# Substitutions in a minibinder against RuvA

The target is the Holliday junction branch migration complex subunit RuvA, from Bacteroidota.

Target sequence: MYEYFNGKLAYKAPTHVIIDVSGIGYYVHISLYTFSQIKDQENCKLFISLQVREDSHTLYGFATEGEKKLFENLISVSGIGPNTGRMILSSNTPDEIQSAIVNGQVALIQKIKGIGPKTAQRLILELQDKLKKQGVEALSMPVRSQSIPDEALSALVMLGFNKPAAEKVLSAILKTEGELTVEDMIKLALKRL

Starting binder sequence: HFHPRNYGGDVSDAEFTRELRRLLRYYRWLRRHGLFTRRAYRELARQLRMLVRAWYRWLRRNQ

Co-folded model of the target and the binder:
Amino acid sequence: MYEYFNGKLAYKAPTHVIIDVSGIGYYVHISLYTFSQIKDQENCKLFISLQVREDSHTLYGFATEGEKKLFENLISVSGIGPNTGRMILSSNTPDEIQSAIVNGQVALIQKIKGIGPKTAQRLILELQDKLKKQGVEALSMPVRSQSIPDEALSALVMLGFNKPAAEKVLSAILKTEGELTVEDMIKLALKRL
Amino acid sequence: HFHPRNYGGDVSDAEFTRELRRLLRYYRWLRRHGLFTRRAYRELARQLRMLVRAWYRWLRRNQ
Repeated sequence: MYEYFNGKLAYKAPTHVIIDVSGIGYYVHISLYTFSQIKDQENCKLFISLQVREDSHTLYGFATEGEKKLFENLISVSGIGPNTGRMILSSNTPDEIQSAIVNGQVALIQKIKGIGPKTAQRLILELQDKLKKQGVEALSMPVRSQSIPDEALSALVMLGFNKPAAEKVLSAILKTEGELTVEDMIKLALKRL
Repeated sequence: HFHPRNYGGDVSDAEFTRELRRLLRYYRWLRRHGLFTRRAYRELARQLRMLVRAWYRWLRRNQ
């Protein structure tokens, strides 16, 4: 029932934080990704997922609403509990795991500790369509860091240019000019398209 | 945080590069955080198109 905690960062470790909200210190489990996103400053806002079991209430915290939503999607899959969900987001960025699911990369998902072949296949089966609906890029493209030509291509497609035509122009630029900044590749491509 | 702009006038070559870099930084941030939604895509696409049109106007004038 908690959406977020906004308070003072009383303690920070790779596995958890303690957030002081009006004099109440909350123990909040985090992923390694979330840990990397939290700045060492007095105030902290984390989006919260409360996990209730018969004998425990456990708080999980995320740096963004999107990370929280992805976590909740992951643990909705049979065979993935909250701790496994935290481990997935500790081994991969949200973008990387989302791309792996959308593109059906079973082998990549199986490499995550605690995920076997059956669970990896179930994760893709149950979440692939749901994650595709959440973003246009999720339909066709890897989401982790892009090469310079691939980022330029994404921008040209977003502008409305034909993908094969944009690919051809970018290939020609790379061949004649070598590797440029993304901005310069886009600028040259726009003059030729 | 991202602030949309109108680009109603011409945009010089240097201004285009600076604004393009800003939009691409925002694009990378959205992708990194799993926030590149259909709505974010449409807004970013609109911003890019307006910026490019403003730059094309400058290019035509300055040949």

All structures and effects described here come from computational prediction, not from measurement.

Mutant 1. In L20F/L24Q/L44F, the predicted interaction with the target is greatly weakened. The binder's Leu20 and Leu24, on helix 1, cover the target's Glu183 and Ile186, while Leu44, on helix 2, touches the target's Met158. The mutant cannot be placed reliably, so its contacts are unknown. Bulkier rings or a polar glutamine may disrupt this packing. The starting sequence remains the working design.

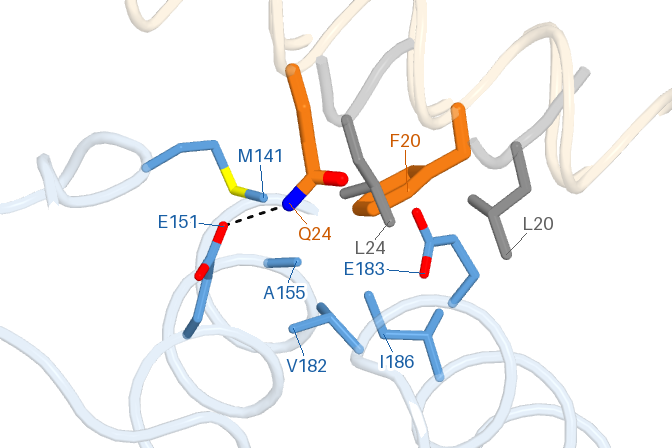
L24Q and L20F near the target's Glu183, Val182 and Ile186, with old side chains gray, new ones orange and target residues blue. Only one of the repeated predictions is pictured each time, with dashes for its possible hydrogen bonds; the description keeps to bonds found in a majority of the models.

Mutant 2. Compared with the working design, L48A is predicted to bind more weakly. Leu48, on helix 2, rests against the target's Met158 and Leu159, but alanine reaches only Leu159. The binder's Tyr27 also loses its hydrogen bond to the target's Ser154. The short side chain probably leaves this hydrophobic patch underfilled, and Leu48 stays.

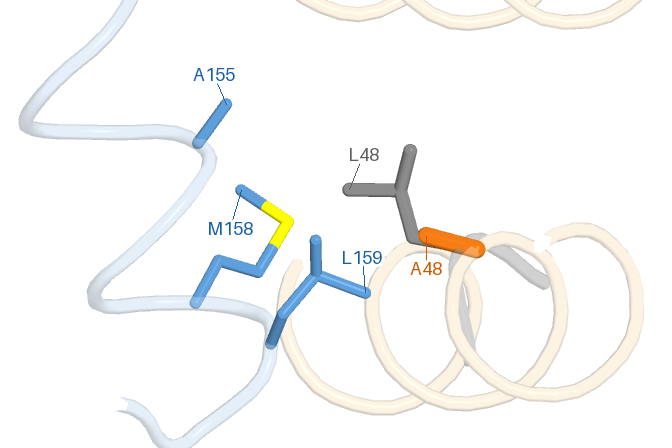
L48A with the target's Ala155, Met158 and Leu159.

Mutant 3. F16K/R32N/H33Q shows much poorer predicted binding and is dropped. All three positions lie on helix 1, but only Phe16 has a consistent contact, against the target's Lys187. No reliable complex emerges. Putting one lysine beside another could cause repulsion, though the other substitutions may also contribute.

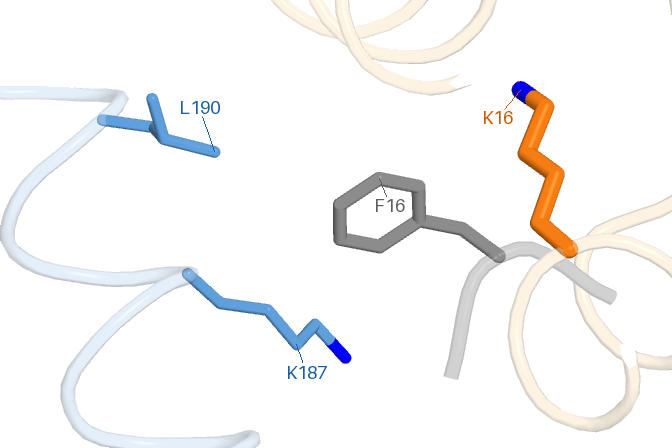
F16K by the target's Lys187 and Leu190, with the mutant overlaid on the earlier design's pose.

Mutant 4. Given Y27R, the model expects improved binding. Tyr27, on helix 1, hydrogen-bonds to the target's Gln146 and Ser154 and leans on Glu151 and Met158. Arginine retains just the Ser154 bond, so the contacts alone do not explain the gain. Its positive charge may suit the acidic surface around Glu151. Y27R enters the working design.

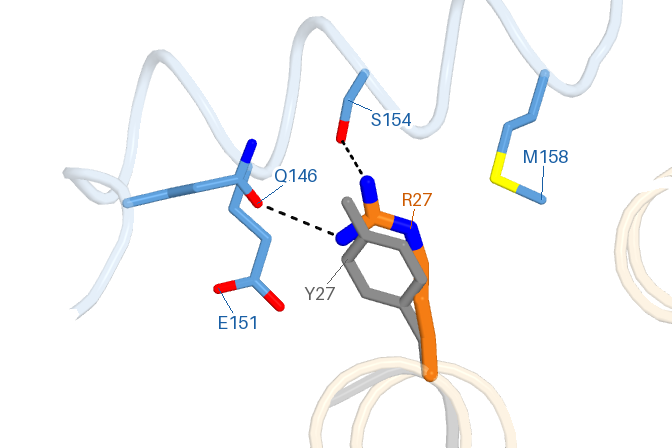
Y27R among the target's Gln146, Glu151, Ser154 and Met158, with the old binder overlaid on the new pose.

Mutant 5. With F16Y/R21K/L44F, the modelled interaction is greatly weakened. In the working design, Phe16 touches the target's Lys187 and Leu190, Arg21 on helix 1 forms a salt bridge with Glu183, and Leu44 meets Met158. The substitutions look conservative, yet the binder's position becomes uncertain, and they are discarded. L44F also appears in mutant 1, which makes it a suspect, but it is never tested alone.

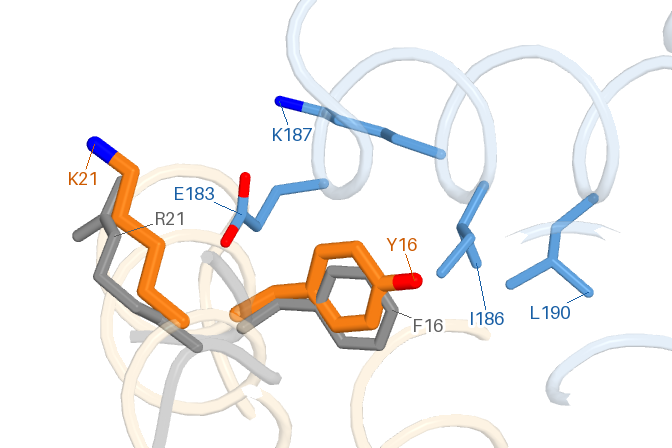
F16Y and R21K near the target's Glu183, Ile186, Lys187 and Leu190.

Mutant 6. Y56F is predicted to be about equivalent to the working design. Tyr56, on helix 2, hydrogen-bonds to the backbone of the target's Leu190. Phenylalanine lacks the hydroxyl and makes a nonpolar contact with that residue instead. The binder moves, and its Arg27 gains a salt bridge with the target's Asp150. These changes may offset one another, and Tyr56 is retained.

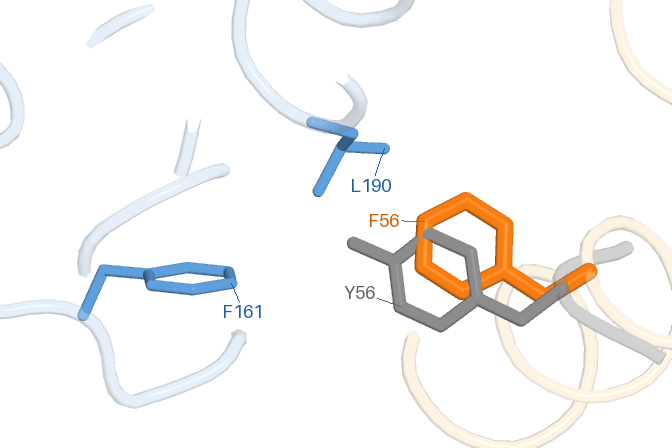
Y56F with the target's Phe161 and Leu190.

Mutant 7. E15R/W29Y/L48M shows better predicted binding. Positions 15 and 29, on helix 1, make no persistent target contact before or after. Met48 keeps leucine's contacts with the target's Met158 and Leu159 and adds Ala155. As the binder resettles, its Tyr56 packs against the target's Leu190 and its Leu59 against Lys191. Flexible methionine plausibly fills the patch that alanine underfills, although its share of the gain is not isolated. All three substitutions are carried forward.

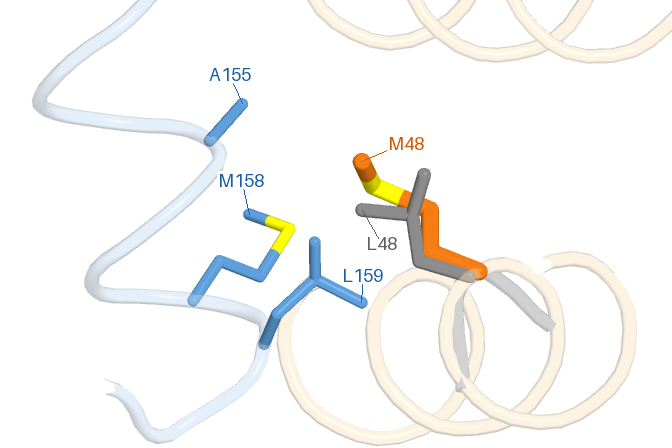
L48M against the target's Ala155, Met158 and Leu159, with the old binder overlaid on the new pose.

Mutant 8. For Y56F on this updated working design, expected binding is essentially unaltered. Tyr56 now both touches the target's Leu190 and hydrogen-bonds to its backbone, while Phe56 keeps only the packing, in a shifted pose. The hydroxyl appears dispensable, but removing it brings no clear benefit, so the substitution is not adopted.

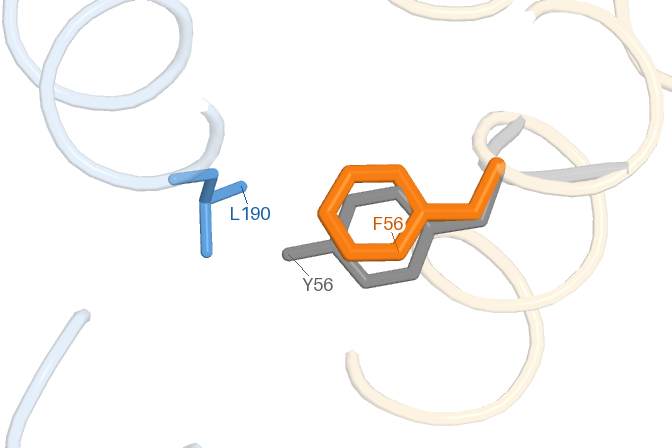
Y56F beside the target's Leu190, with the old binder overlaid on the new pose.

Mutant 9. In L24I/R28G/L59D, the predicted interaction is greatly weakened. Ile24 keeps the target's Val182 but loses leucine's contacts with Glu183 and Ile186. Gly28, on helix 1, gives up arginine's salt bridge to Glu151 and its contact with Val143. Asp59, on helix 2, trades packing against Lys191 for a salt bridge. The binder shifts, and Arg27 loses the hydrogen bond it makes to the target's Gln146 in the working design. The helix 1 losses seem to outweigh the new charge pair, and the mutant is set aside.

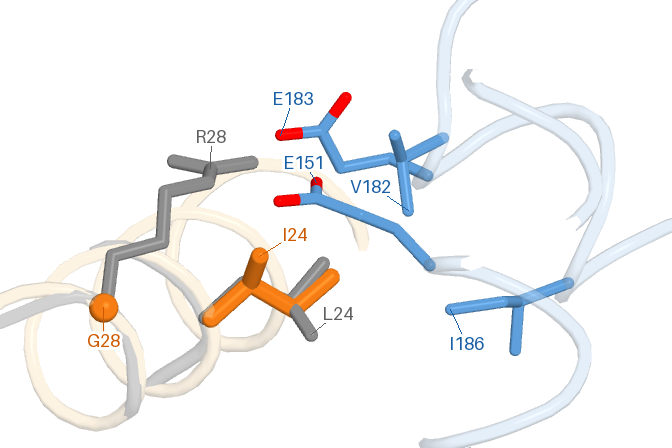
L24I and R28G near the target's Glu151, Val182, Glu183 and Ile186, with the old binder overlaid on the new pose.

Mutant 10. Relative to the working design, A45W is predicted to be far weaker. Ala45, on helix 2, sits against the target's Met158. Tryptophan hydrogen-bonds to that residue's backbone, but the binder is displaced. Its Phe36 loses contact with Met158, its Arg49 no longer packs against Leu159, and the bond from Arg27 to Gln146 disappears. The large ring probably has too little room, so Ala45 stays.

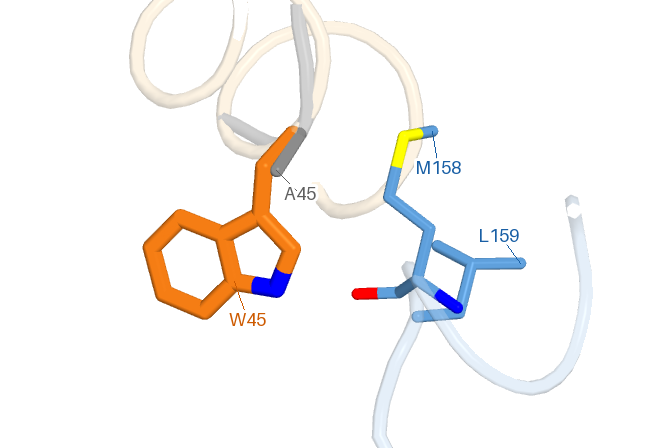
A45W at the target's Met158 and Leu159, with the old binder overlaid on the new pose.

Mutant 11. R27E/T37D/Q47H shows poorer predicted binding and is not kept. Glu27 loses arginine's hydrogen bond to the target's Gln146 and only grazes Ser154 and Met158. The binder moves, and its Phe36 leaves Met158. Positions 37, in the loop, and 47, on helix 2, have no lasting target contact in either form. Repulsion between Glu27 and the target's Asp150 and Glu151 would fit both this result and that of mutant 4.

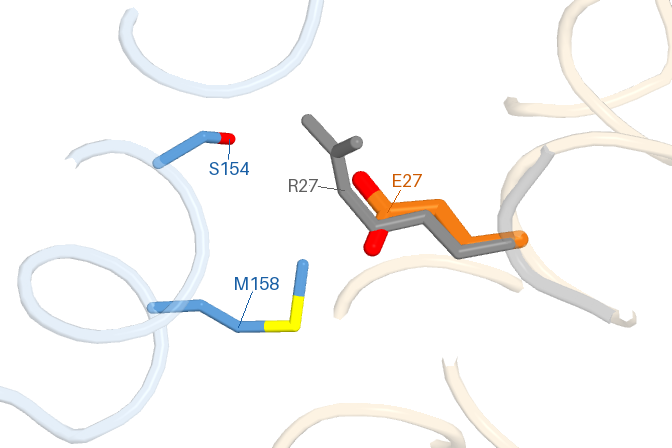
R27E near the target's Ser154 and Met158, with the old binder overlaid on the new pose.

Mutant 12. Given L20I/R21P/R31E/L35Y, the model expects sharply diminished binding. Ile20 still touches the target's Glu183 but loses Ile186. Pro21 cannot form the salt bridge to Glu183 and may distort helix 1. On the same helix, Glu31 contacts Met141, whereas arginine touched Val143, and loop position 35 stays clear of the target. In the altered pose, Arg27 exchanges its Gln146 bond for contact with Met158. No single cause can be assigned, and the working design stands.

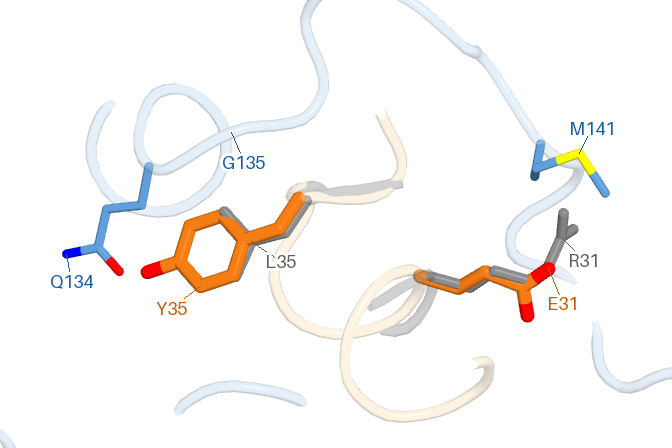
R31E and L35Y with the target's Gln134, Gly135 and Met141, with the old binder overlaid on the new pose.

Mutant 13. With L20R/R21N/L24T/R31H, the modelled interaction is greatly weakened. The substitutions replace both leucines covering the target's Ile186, the arginine paired with Glu183 and the arginine touching Val143. The model finds no dependable arrangement, plausibly because helix 1 has lost much of its hydrophobic face along with a salt bridge. None is carried forward.

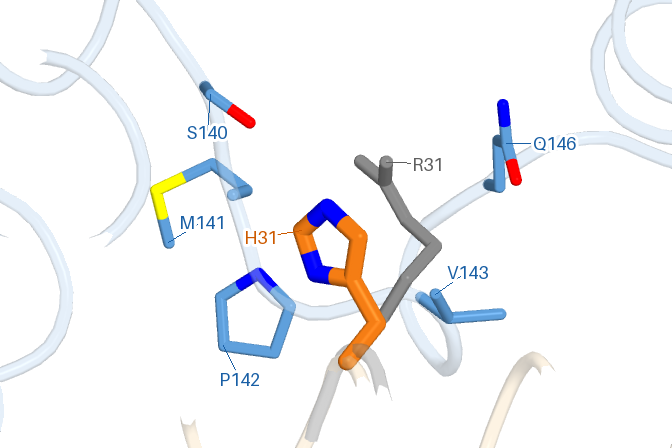
R31H near the target's Met141, Pro142, Val143 and Gln146, with the mutant overlaid on the earlier design's pose.

Mutant 14. F36M and the working design are roughly equivalent in predicted binding. Phe36, in the loop between the helices, touches the target's Met158, while methionine meets Leu139 in a changed pose. One hydrophobic contact apparently substitutes for another, and Phe36 is retained.

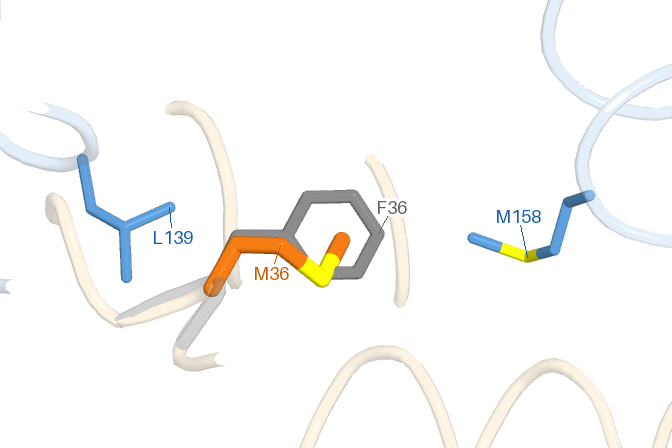
F36M with the target's Leu139 and Met158, with the old binder overlaid on the new pose.

Mutant 15. G8P/R25E/Y56F shows about unchanged predicted binding. Position 8, in the N-terminal loop, and position 25, on helix 1, engage the target neither before nor after. Phe56 again keeps contact with the target's Leu190 without the backbone bond, and Arg27 loses its bond to Gln146 as the binder shifts. Both bonds seem expendable in this setting. The working design stays the same.

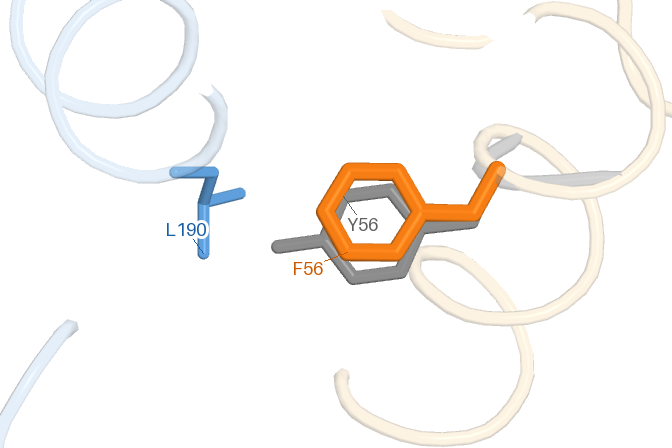
Y56F next to the target's Leu190, with the old binder overlaid on the new pose.

Mutant 16. For P4Y/Y26H/Q47H/Y56F, the model expects improved binding. Positions 4 (N-terminal loop), 26 (helix 1) and 47 (helix 2) have no stable target contact with either side chain. Phe56 rests on the target's Leu190 without tyrosine's hydrogen bond, and the pose changes. Since Y56F alone makes little difference, the contacts do not account for the gain, which may be indirect. All four substitutions join the working design.

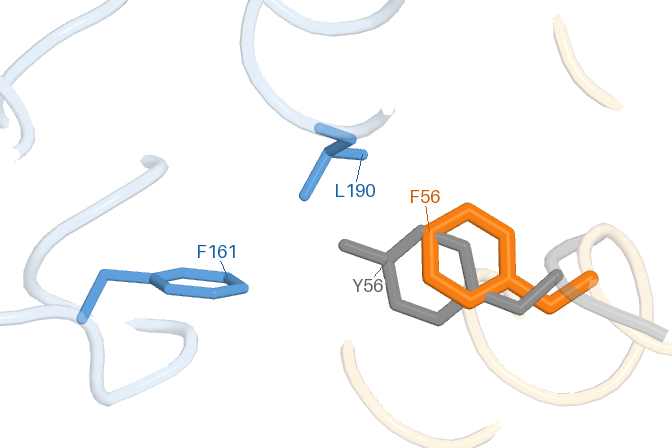
Y56F alongside the target's Phe161 and Leu190.

Mutant 16 is the best design overall, carrying P4Y/E15R/Y26H/Y27R/W29Y/Q47H/L48M/Y56F. Its interface is modelled with confidence, and it is predicted to bind far better than the starting design.

Final binder sequence: HFHYRNYGGDVSDARFTRELRRLLRHRRYLRRHGLFTRRAYRELARHMRMLVRAWFRWLRRNQ

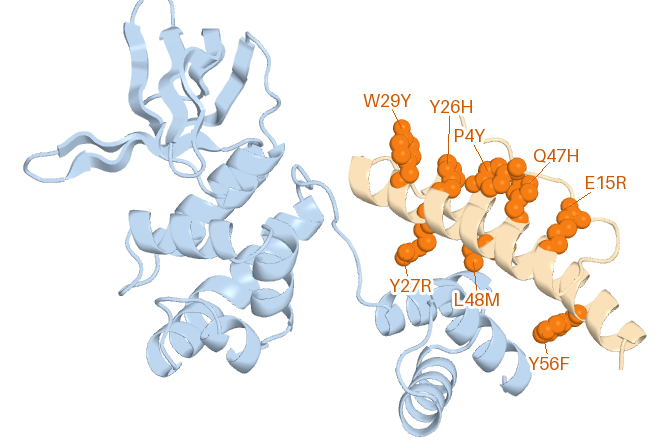
The whole final complex, with the target pale blue, the binder pale orange and side chains that differ from the start as orange spheres.

Against this target, the predictions favor hydrophobic coverage of two helical patches, bordered by complementary charges. On the binder's helix 1, Leu20 and Leu24 cover the target's Ile186 and its neighbors, and Phe16 lies against Lys187. The binder's Asp13, Arg21 and Arg28 form salt bridges with Lys187, Glu183 and Glu151, respectively. Arginine is preferred to tyrosine at position 27, beside the target's Gln146 and Ser154.

Around the target's Ala155, Met158 and Leu159, the favored design has small Ala45, a long hydrophobic side chain such as methionine at 48, and support from Tyr41, Leu44 and Arg49. Farther along helix 2, Val52, Trp55, residue 56 and Leu59 cover the target's Leu190 and Lys191. Position 56 accepts tyrosine or phenylalanine, and loop position 36 accepts phenylalanine or methionine.

The clearest changes to avoid are tryptophan at 45 and alanine at 48, each unfavorable alone. Combined substitutions also argue, less directly, against a negative charge at 27, phenylalanine at 44, and replacing Phe16, Leu20, Arg21, Leu24 or Arg28.